Engineer: The target is a C-type lectin domain-containing protein from Caenogastropoda, with this sequence: MEHVSYLCVFALLFVAANGQQCRDGWTYDAVRGSCYAIPTGAEGNWAEAMGYCSAMSSELAVIESKGEQDFLVNLINKTKASLVHDKDFWIGAVDILEEGVFIWANRLTQVETYFWGQGQPDNAHGRQGCLRMESELGWAWGDGACSSTEYFICEQEAEGR

The starting design is a 70-residue minibinder: NEERREFFRQFRELFDEFEEAARELRAARRRRRHHGHHRGDREEEERLLQRLQDLLRARSALRRQFNREQ

A model of the two together, with the target as the first chain:
Amino acid sequence: MEHVSYLCVFALLFVAANGQQCRDGWTYDAVRGSCYAIPTGAEGNWAEAMGYCSAMSSELAVIESKGEQDFLVNLINKTKASLVHDKDFWIGAVDILEEGVFIWANRLTQVETYFWGQGQPDNAHGRQGCLRMESELGWAWGDGACSSTEYFICEQEAEGR
Amino acid sequence: NEERREFFRQFRELFDEFEEAARELRAARRRRRHHGHHRGDREEEERLLQRLQDLLRARSALRRQFNREQ
Repeated sequence: MEHVSYLCVFALLFVAANGQQCRDGWTYDAVRGSCYAIPTGAEGNWAEAMGYCSAMSSELAVIESKGEQDFLVNLINKTKASLVHDKDFWIGAVDILEEGVFIWANRLTQVETYFWGQGQPDNAHGRQGCLRMESELGWAWGDGACSSTEYFICEQEAEGR
Repeated sequence: NEERREFFRQFRELFDEFEEAARELRAARRRRRHHGHHRGDREEEERLLQRLQDLLRARSALRRQFNREQ
């Protein structure tokens, strides 16, 4: 049994194990240590979108910085040529606990930095609202009725940082 | 498949309970603004917040179980 053969095999397995930060089909963001996916074959209301992301060991995207917002705008623009419909994208925030005060629902933490589009929030639905990145707002945020069917963005923590 | 359908059914049940607890908490906060400093209203809000946290933990456990079986 050759010592060199063991080292070569071990090194190749180690490099392969450390070289993949996201699952196939997910987009890596090294700055935030996150992986994102826009499922091109799925649309749903906010609850359905949350369930879909949960089934993929993820959550609806949580956006906490300008850099993260800009990254996701770029991801949407790269992805939308593969999408059949012109719809908005759900993210993980809702004002279910207090009207007009949004929380990241999976964390029960208040949204601290907003990326509202012009004229938003407008609370046109009169009920609890969910946040989405809106086509007509250059993918800035708007509040919509949580029952609306939209695309959505899933996020999970990247492997190995 | 059957495991995927069962996951979404259970997830929907937990989500419905979460929505209901959140609506109750919102209503309790609205009543407190009208009633003032009633001790029972504060205790109800704390109970409902704890229930929301418990439901999030249950949802996380369901997700972990489903993904372990995949």

How does it sit on the target?

Analyst: Every structure and effect here is a model's prediction, plausible but untested. The binder's first helix lays Phe7, Phe8, Phe11 and Phe15 along the target helix spanning Trp46 to Ala55, while Phe18, Glu19, Ala22 and Arg26 meet the target's loops around Ile96 and Leu108. Its second helix runs past target Leu108, Asn106, Ser57 and Ala55.

Engineer: Would you keep the binder's Arg29Phe variant or drop it?

Analyst: Drop it; predicted binding suffers badly. Arg29, on the first helix, only grazes target Leu97, yet with phenylalanine the binder has no reliable placement. So faint a contact doesn't explain the loss.

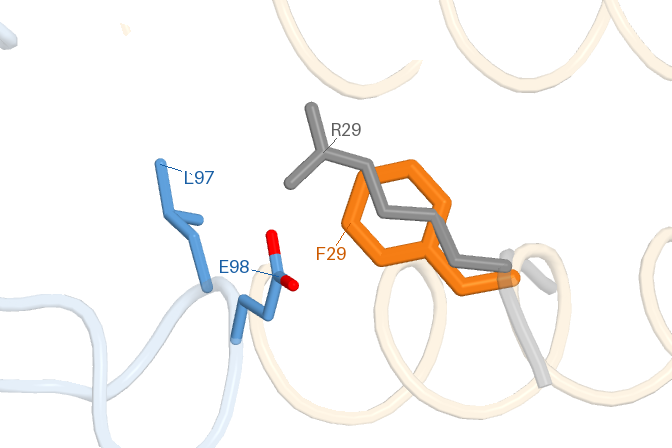
Arg29Phe laid onto the starting pose, with the old side chain gray, the new one orange, and target Leu97 and Glu98 blue. In every panel, a dashed line is a polar contact in that particular model; only those that persist from model to model count as bonds in the text.

Engineer: Does Arg26Met render the binder less effective?

Analyst: Yes, far less effective in the prediction. Arg26 forms a salt bridge with target Glu99, hydrogen-bonds to the target's Asp95 backbone and rests against its Leu97. Methionine lacks both the charge and the hydrogen-bond donors, which may be why no convincing complex emerges.

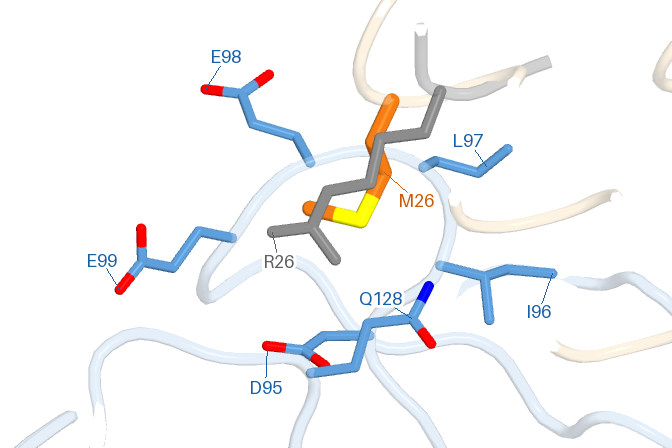
Arg26Met beside target Asp95, Leu97 and Glu99.

Engineer: What verdict would you give Arg23Ile?

Analyst: Neutral; computed binding is about flat. Arg23, on the first helix, has no lasting partner, and isoleucine merely brushes target Arg127, suggesting a peripheral position. Binder Phe8 also loses touch with target Ala55. The starting design remains the current lead.

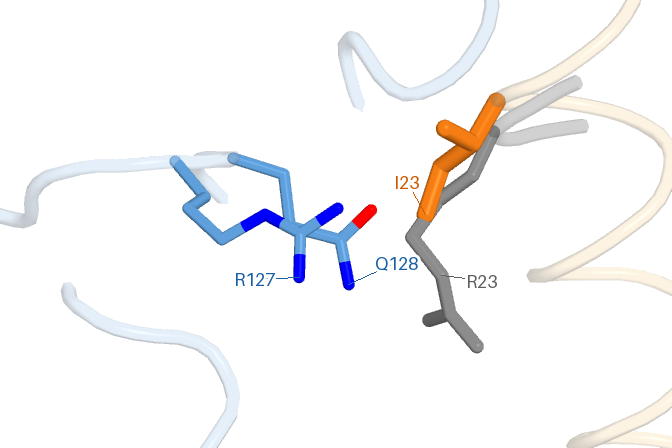
Arg23Ile near target Arg127 and Gln128.

Engineer: Does Phe66Tyr make the binder–target association less stable?

Analyst: No, the modelled association becomes much more stable, making this the current lead. Either ring, on the second helix, lies against target Ala55. The gains appear elsewhere: binder Asn67 hydrogen-bonds to the backbone of target Ser54, and binder Leu25 meets target Leu97. The hydroxyl may help indirectly, by adjusting how the binder sits.

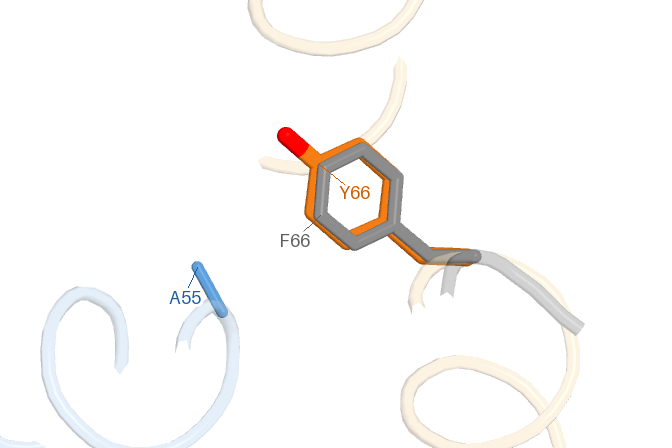
Phe66Tyr beside target Ala55.

Engineer: Is Phe15Arg one to keep or drop?

Analyst: Drop it; binding is expected to suffer greatly. Phe15 covers target Trp46, Ala47 and Met50, and with arginine the binder's placement becomes uncertain. That nonpolar patch probably offers nothing to compensate for burying a charge.

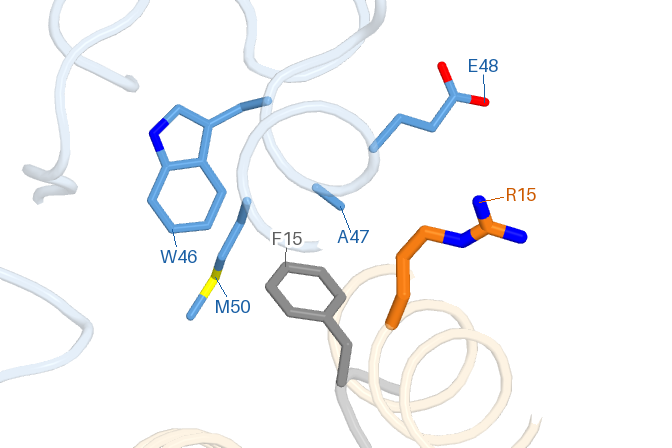
Phe15Arg with target Trp46, Ala47 and Met50.

Engineer: Does Arg63Val leave the binder less effective?

Analyst: Yes, predicted binding is far weaker. Arg63, on the second helix, stretches across target Ser54 and Ser57, whereas valine reaches only Ser54. Binder Phe7 loses target Ser54, binder Leu25 loses target Leu97, and binder Phe18 shifts from target Leu108 to Ile96. The short, branched side chain seems to unsettle the wider fit.

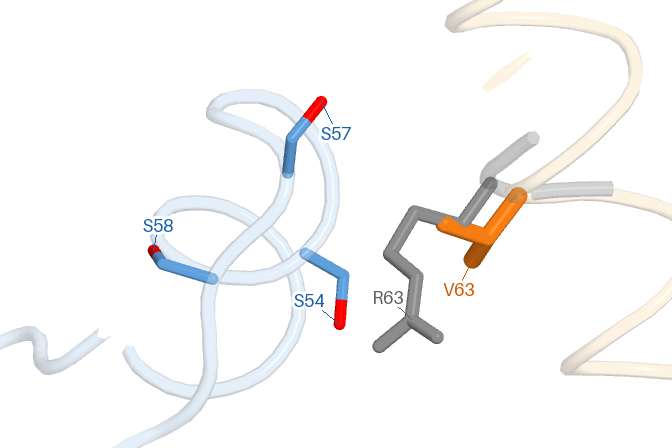
Arg63Val with target Ser54, Ser57 and Ser58.

Engineer: What is your verdict on Arg4Val?

Analyst: Unfavourable; modelled binding goes down sharply. Arg4, early in the first helix, skims target Tyr52 and Ala55. Valine makes no steady contact, and binder Phe8 loses target Ala55. That same loss accompanies the neutral Arg23Ile swap, so the contacts leave this drop largely unexplained.

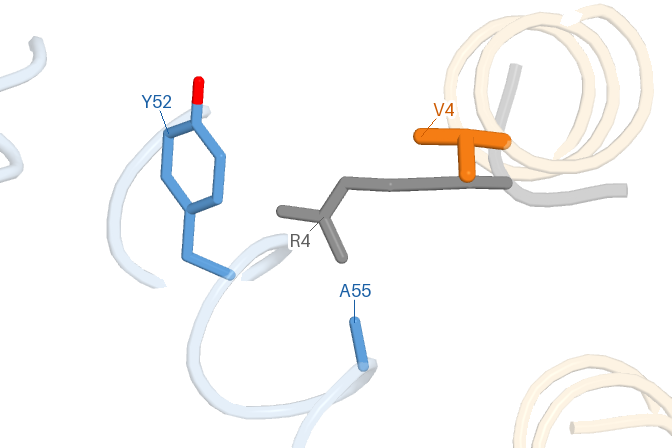
Arg4Val near target Tyr52 and Ala55.

Engineer: Does Asn67His make the association less stable?

Analyst: Yes, much less stable, as computed. Asn67, near the end of the second helix, hydrogen-bonds to target Ser57 and the backbone of target Ser54. Histidine leaves no dependable bound arrangement, perhaps because its bulkier ring cannot reproduce the amide's bonding geometry.

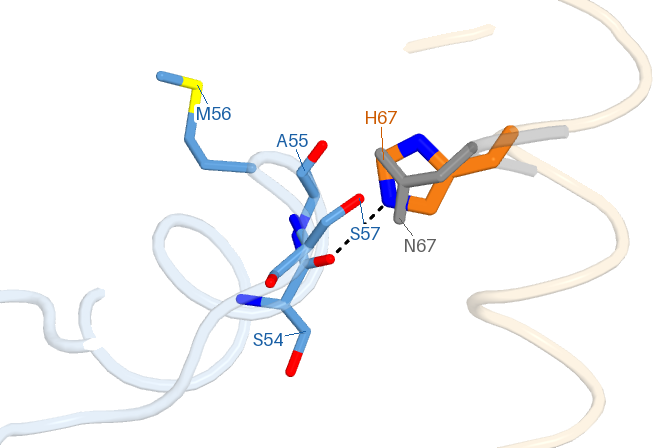
Asn67His beside target Ser54 through Ser57.

Engineer: Would you keep Phe11Tyr or drop it?

Analyst: Drop it; predicted binding suffers heavily. Phe11 lies over target Met50, Gly51 and Ser54, where glycine lets a ring come close to the helix. With tyrosine, the model cannot place the binder reliably. There may be no room for the added hydroxyl.

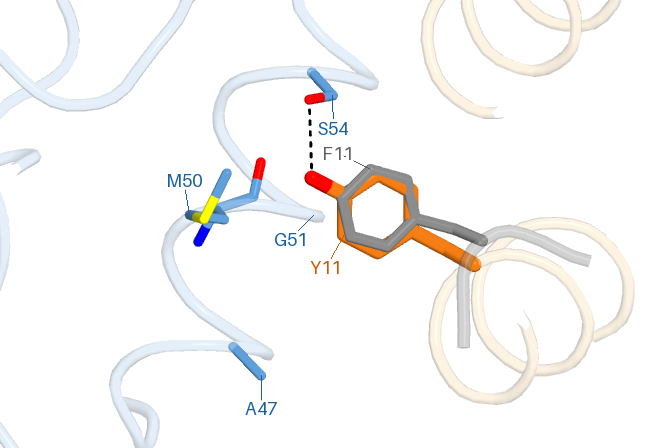
Phe11Tyr with target Met50, Gly51 and Ser54.

Engineer: Does Ser60His render the binder less effective?

Analyst: No, it is predicted to be more effective, and the swap joins Phe66Tyr in the current lead. Ser60, on the second helix, has no steady partner, while histidine rests on target Asn106 and hydrogen-bonds to its backbone. Binder Arg59 gains a bond to the backbone of target Ala105, and binder Leu56 meets target Arg107, though binder Leu25 leaves target Leu97. The longer reach probably secures the loop around target Asn106.

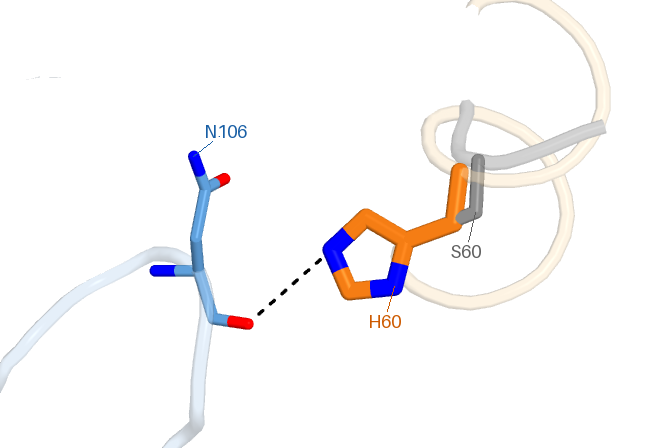
Ser60His beside target Asn106.

Engineer: How would you judge Phe7Tyr?

Analyst: Unfavourable; computed binding goes down. Tyrosine keeps phenylalanine's packing against target Ser54 and Ala55, and adds hydrogen bonds to that serine and the backbones of target Gly51 and Ala55. Binder Arg26 picks up target Glu98, but binder Phe11 loses target Ser54. The new bonds may not repay the cost of stripping water from the hydroxyl.

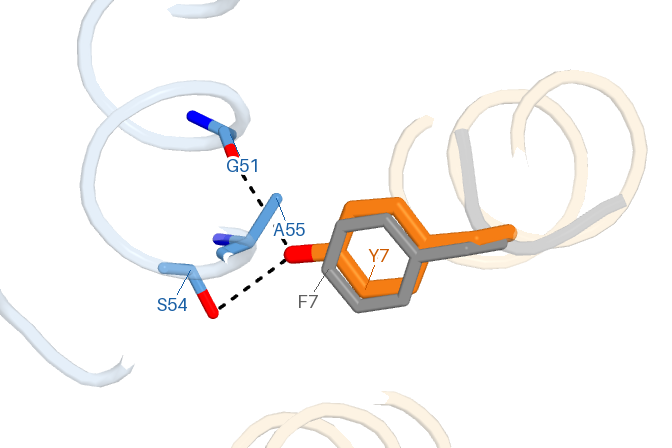
Phe7Tyr with target Gly51, Ser54 and Ala55.

Engineer: Does Arg63Pro destabilise the association?

Analyst: Yes, it is expected to be far less stable. Proline keeps arginine's contact with target Ser54 but misses target Ser57. Binder Arg59 and Asn67 lose their bonds to the backbones of target Ala105 and Ser54, and binder Leu56 leaves target Arg107. As with valine, short reach is a likely cause, and proline may also distort the helix.

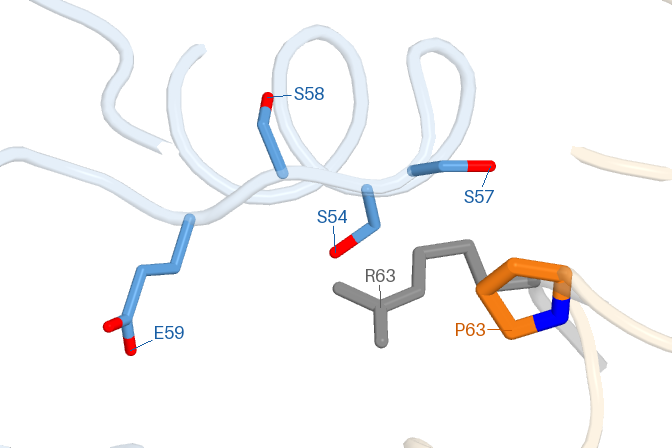
Arg63Pro with target Ser54, Ser57 and Ser58.

Engineer: Keep or drop Phe8Met?

Analyst: Either way; predicted binding hardly shifts, so the current lead retains Phe8. The ring touches target Gly51, Tyr52 and Ala55, and methionine gives up only Ala55. A flexible hydrophobic chain apparently serves about as well here.

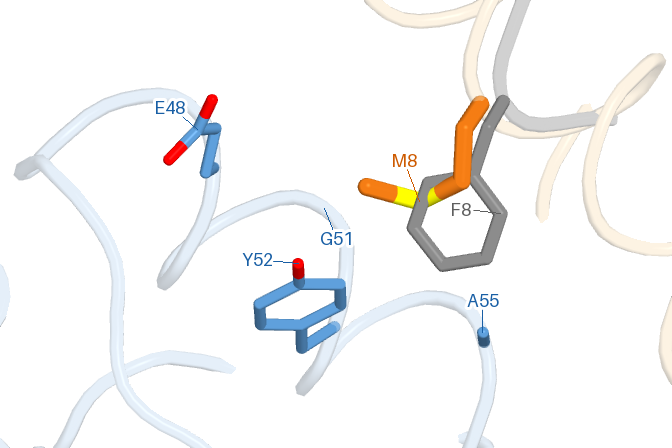
Phe8Met with target Gly51, Tyr52 and Ala55.

Engineer: Does Ala22Met make the binder less effective?

Analyst: Yes, far less effective as modelled. Ala22 sits against target Ile96, and with methionine no trustworthy pose appears. A methyl group probably fills the available space, so a longer chain would crowd the target's loop.

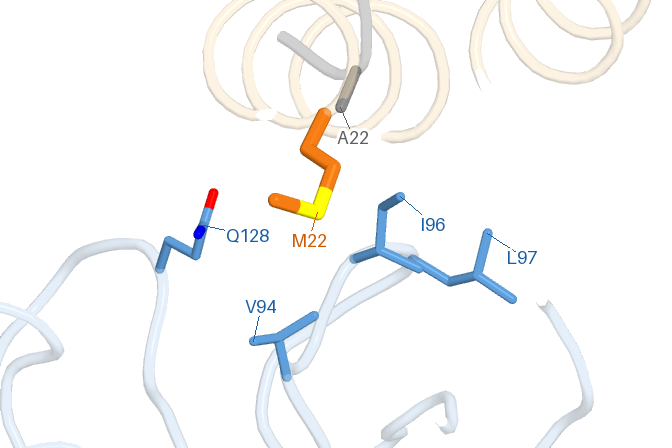
Ala22Met with target Val94, Ile96 and Leu97.

Engineer: What verdict does Phe15Trp get?

Analyst: Favourable; predicted binding goes up, and this variant becomes the current lead. Tryptophan keeps target Trp46 and Met50, gives up target Ala47, and reaches target Ile96 and Ala105. Unlike arginine, it offers a broad, mostly nonpolar surface, which seems to bridge the target's helix and neighbouring loops.

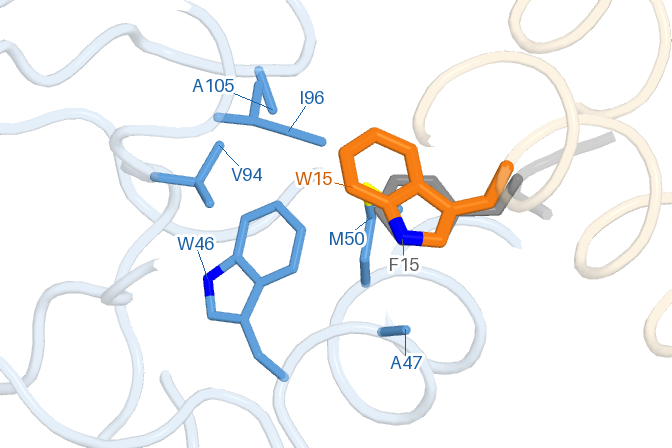
Phe15Trp with target Trp46, Met50, Ile96 and Ala105.

Engineer: Does Phe11His make the association less stable?

Analyst: No, computed stability is about the same, and Phe11 stays. Histidine preserves the packing against target Met50, Gly51 and Ser54 and hydrogen-bonds to that serine, while binder Arg59 meets target Met50. Set beside Phe11Tyr, this suggests that the site tolerates some polarity if the ring is compact.

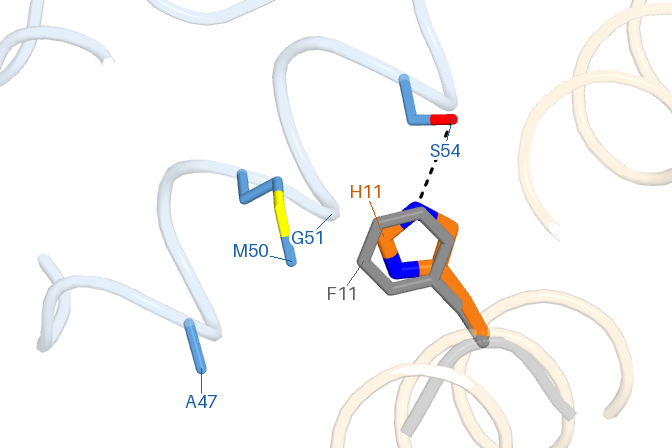
Phe11His with target Met50, Gly51 and Ser54.

Engineer: Which design comes out best overall?

Analyst: The one carrying Phe15Trp/Ser60His/Phe66Tyr, which has a confidently modelled interface and is predicted to bind far better than the start: NEERREFFRQFRELWDEFEEAARELRAARRRRRHHGHHRGDREEEERLLQRLQDLLRARHALRRQYNREQ

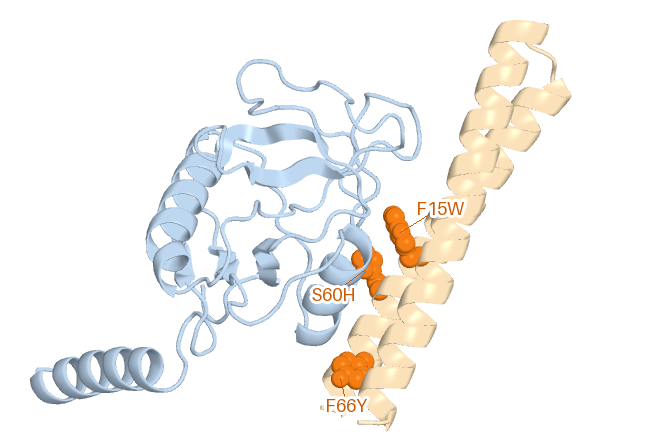
The whole final complex, with the target pale blue, the binder pale orange and the Phe15Trp/Ser60His/Phe66Tyr side chains as orange spheres.

Engineer: So what does this target want from a binder?

Analyst: On the binder's first helix, the predictions favor a largely nonpolar ridge facing the target helix: phenylalanine at 7, phenylalanine or methionine at 8, phenylalanine or histidine at 11, and tryptophan at 15 to reach the loops. They also favor a small alanine at 22 against target Ile96, and arginine at 26 beside that acidic loop.

On the second helix, they favor histidine at 60 and asparagine at 67 to hydrogen-bond with the target's backbone, a long arginine at 63, and tyrosine at 66.

They count against tyrosine at binder positions 7 and 11, arginine at 15, bulk at 22, methionine at 26, valine or proline at 63, and histidine at 67. They also favor keeping binder Arg4 and Arg29, whose faint contacts give little warning of the predicted cost of a hydrophobic swap.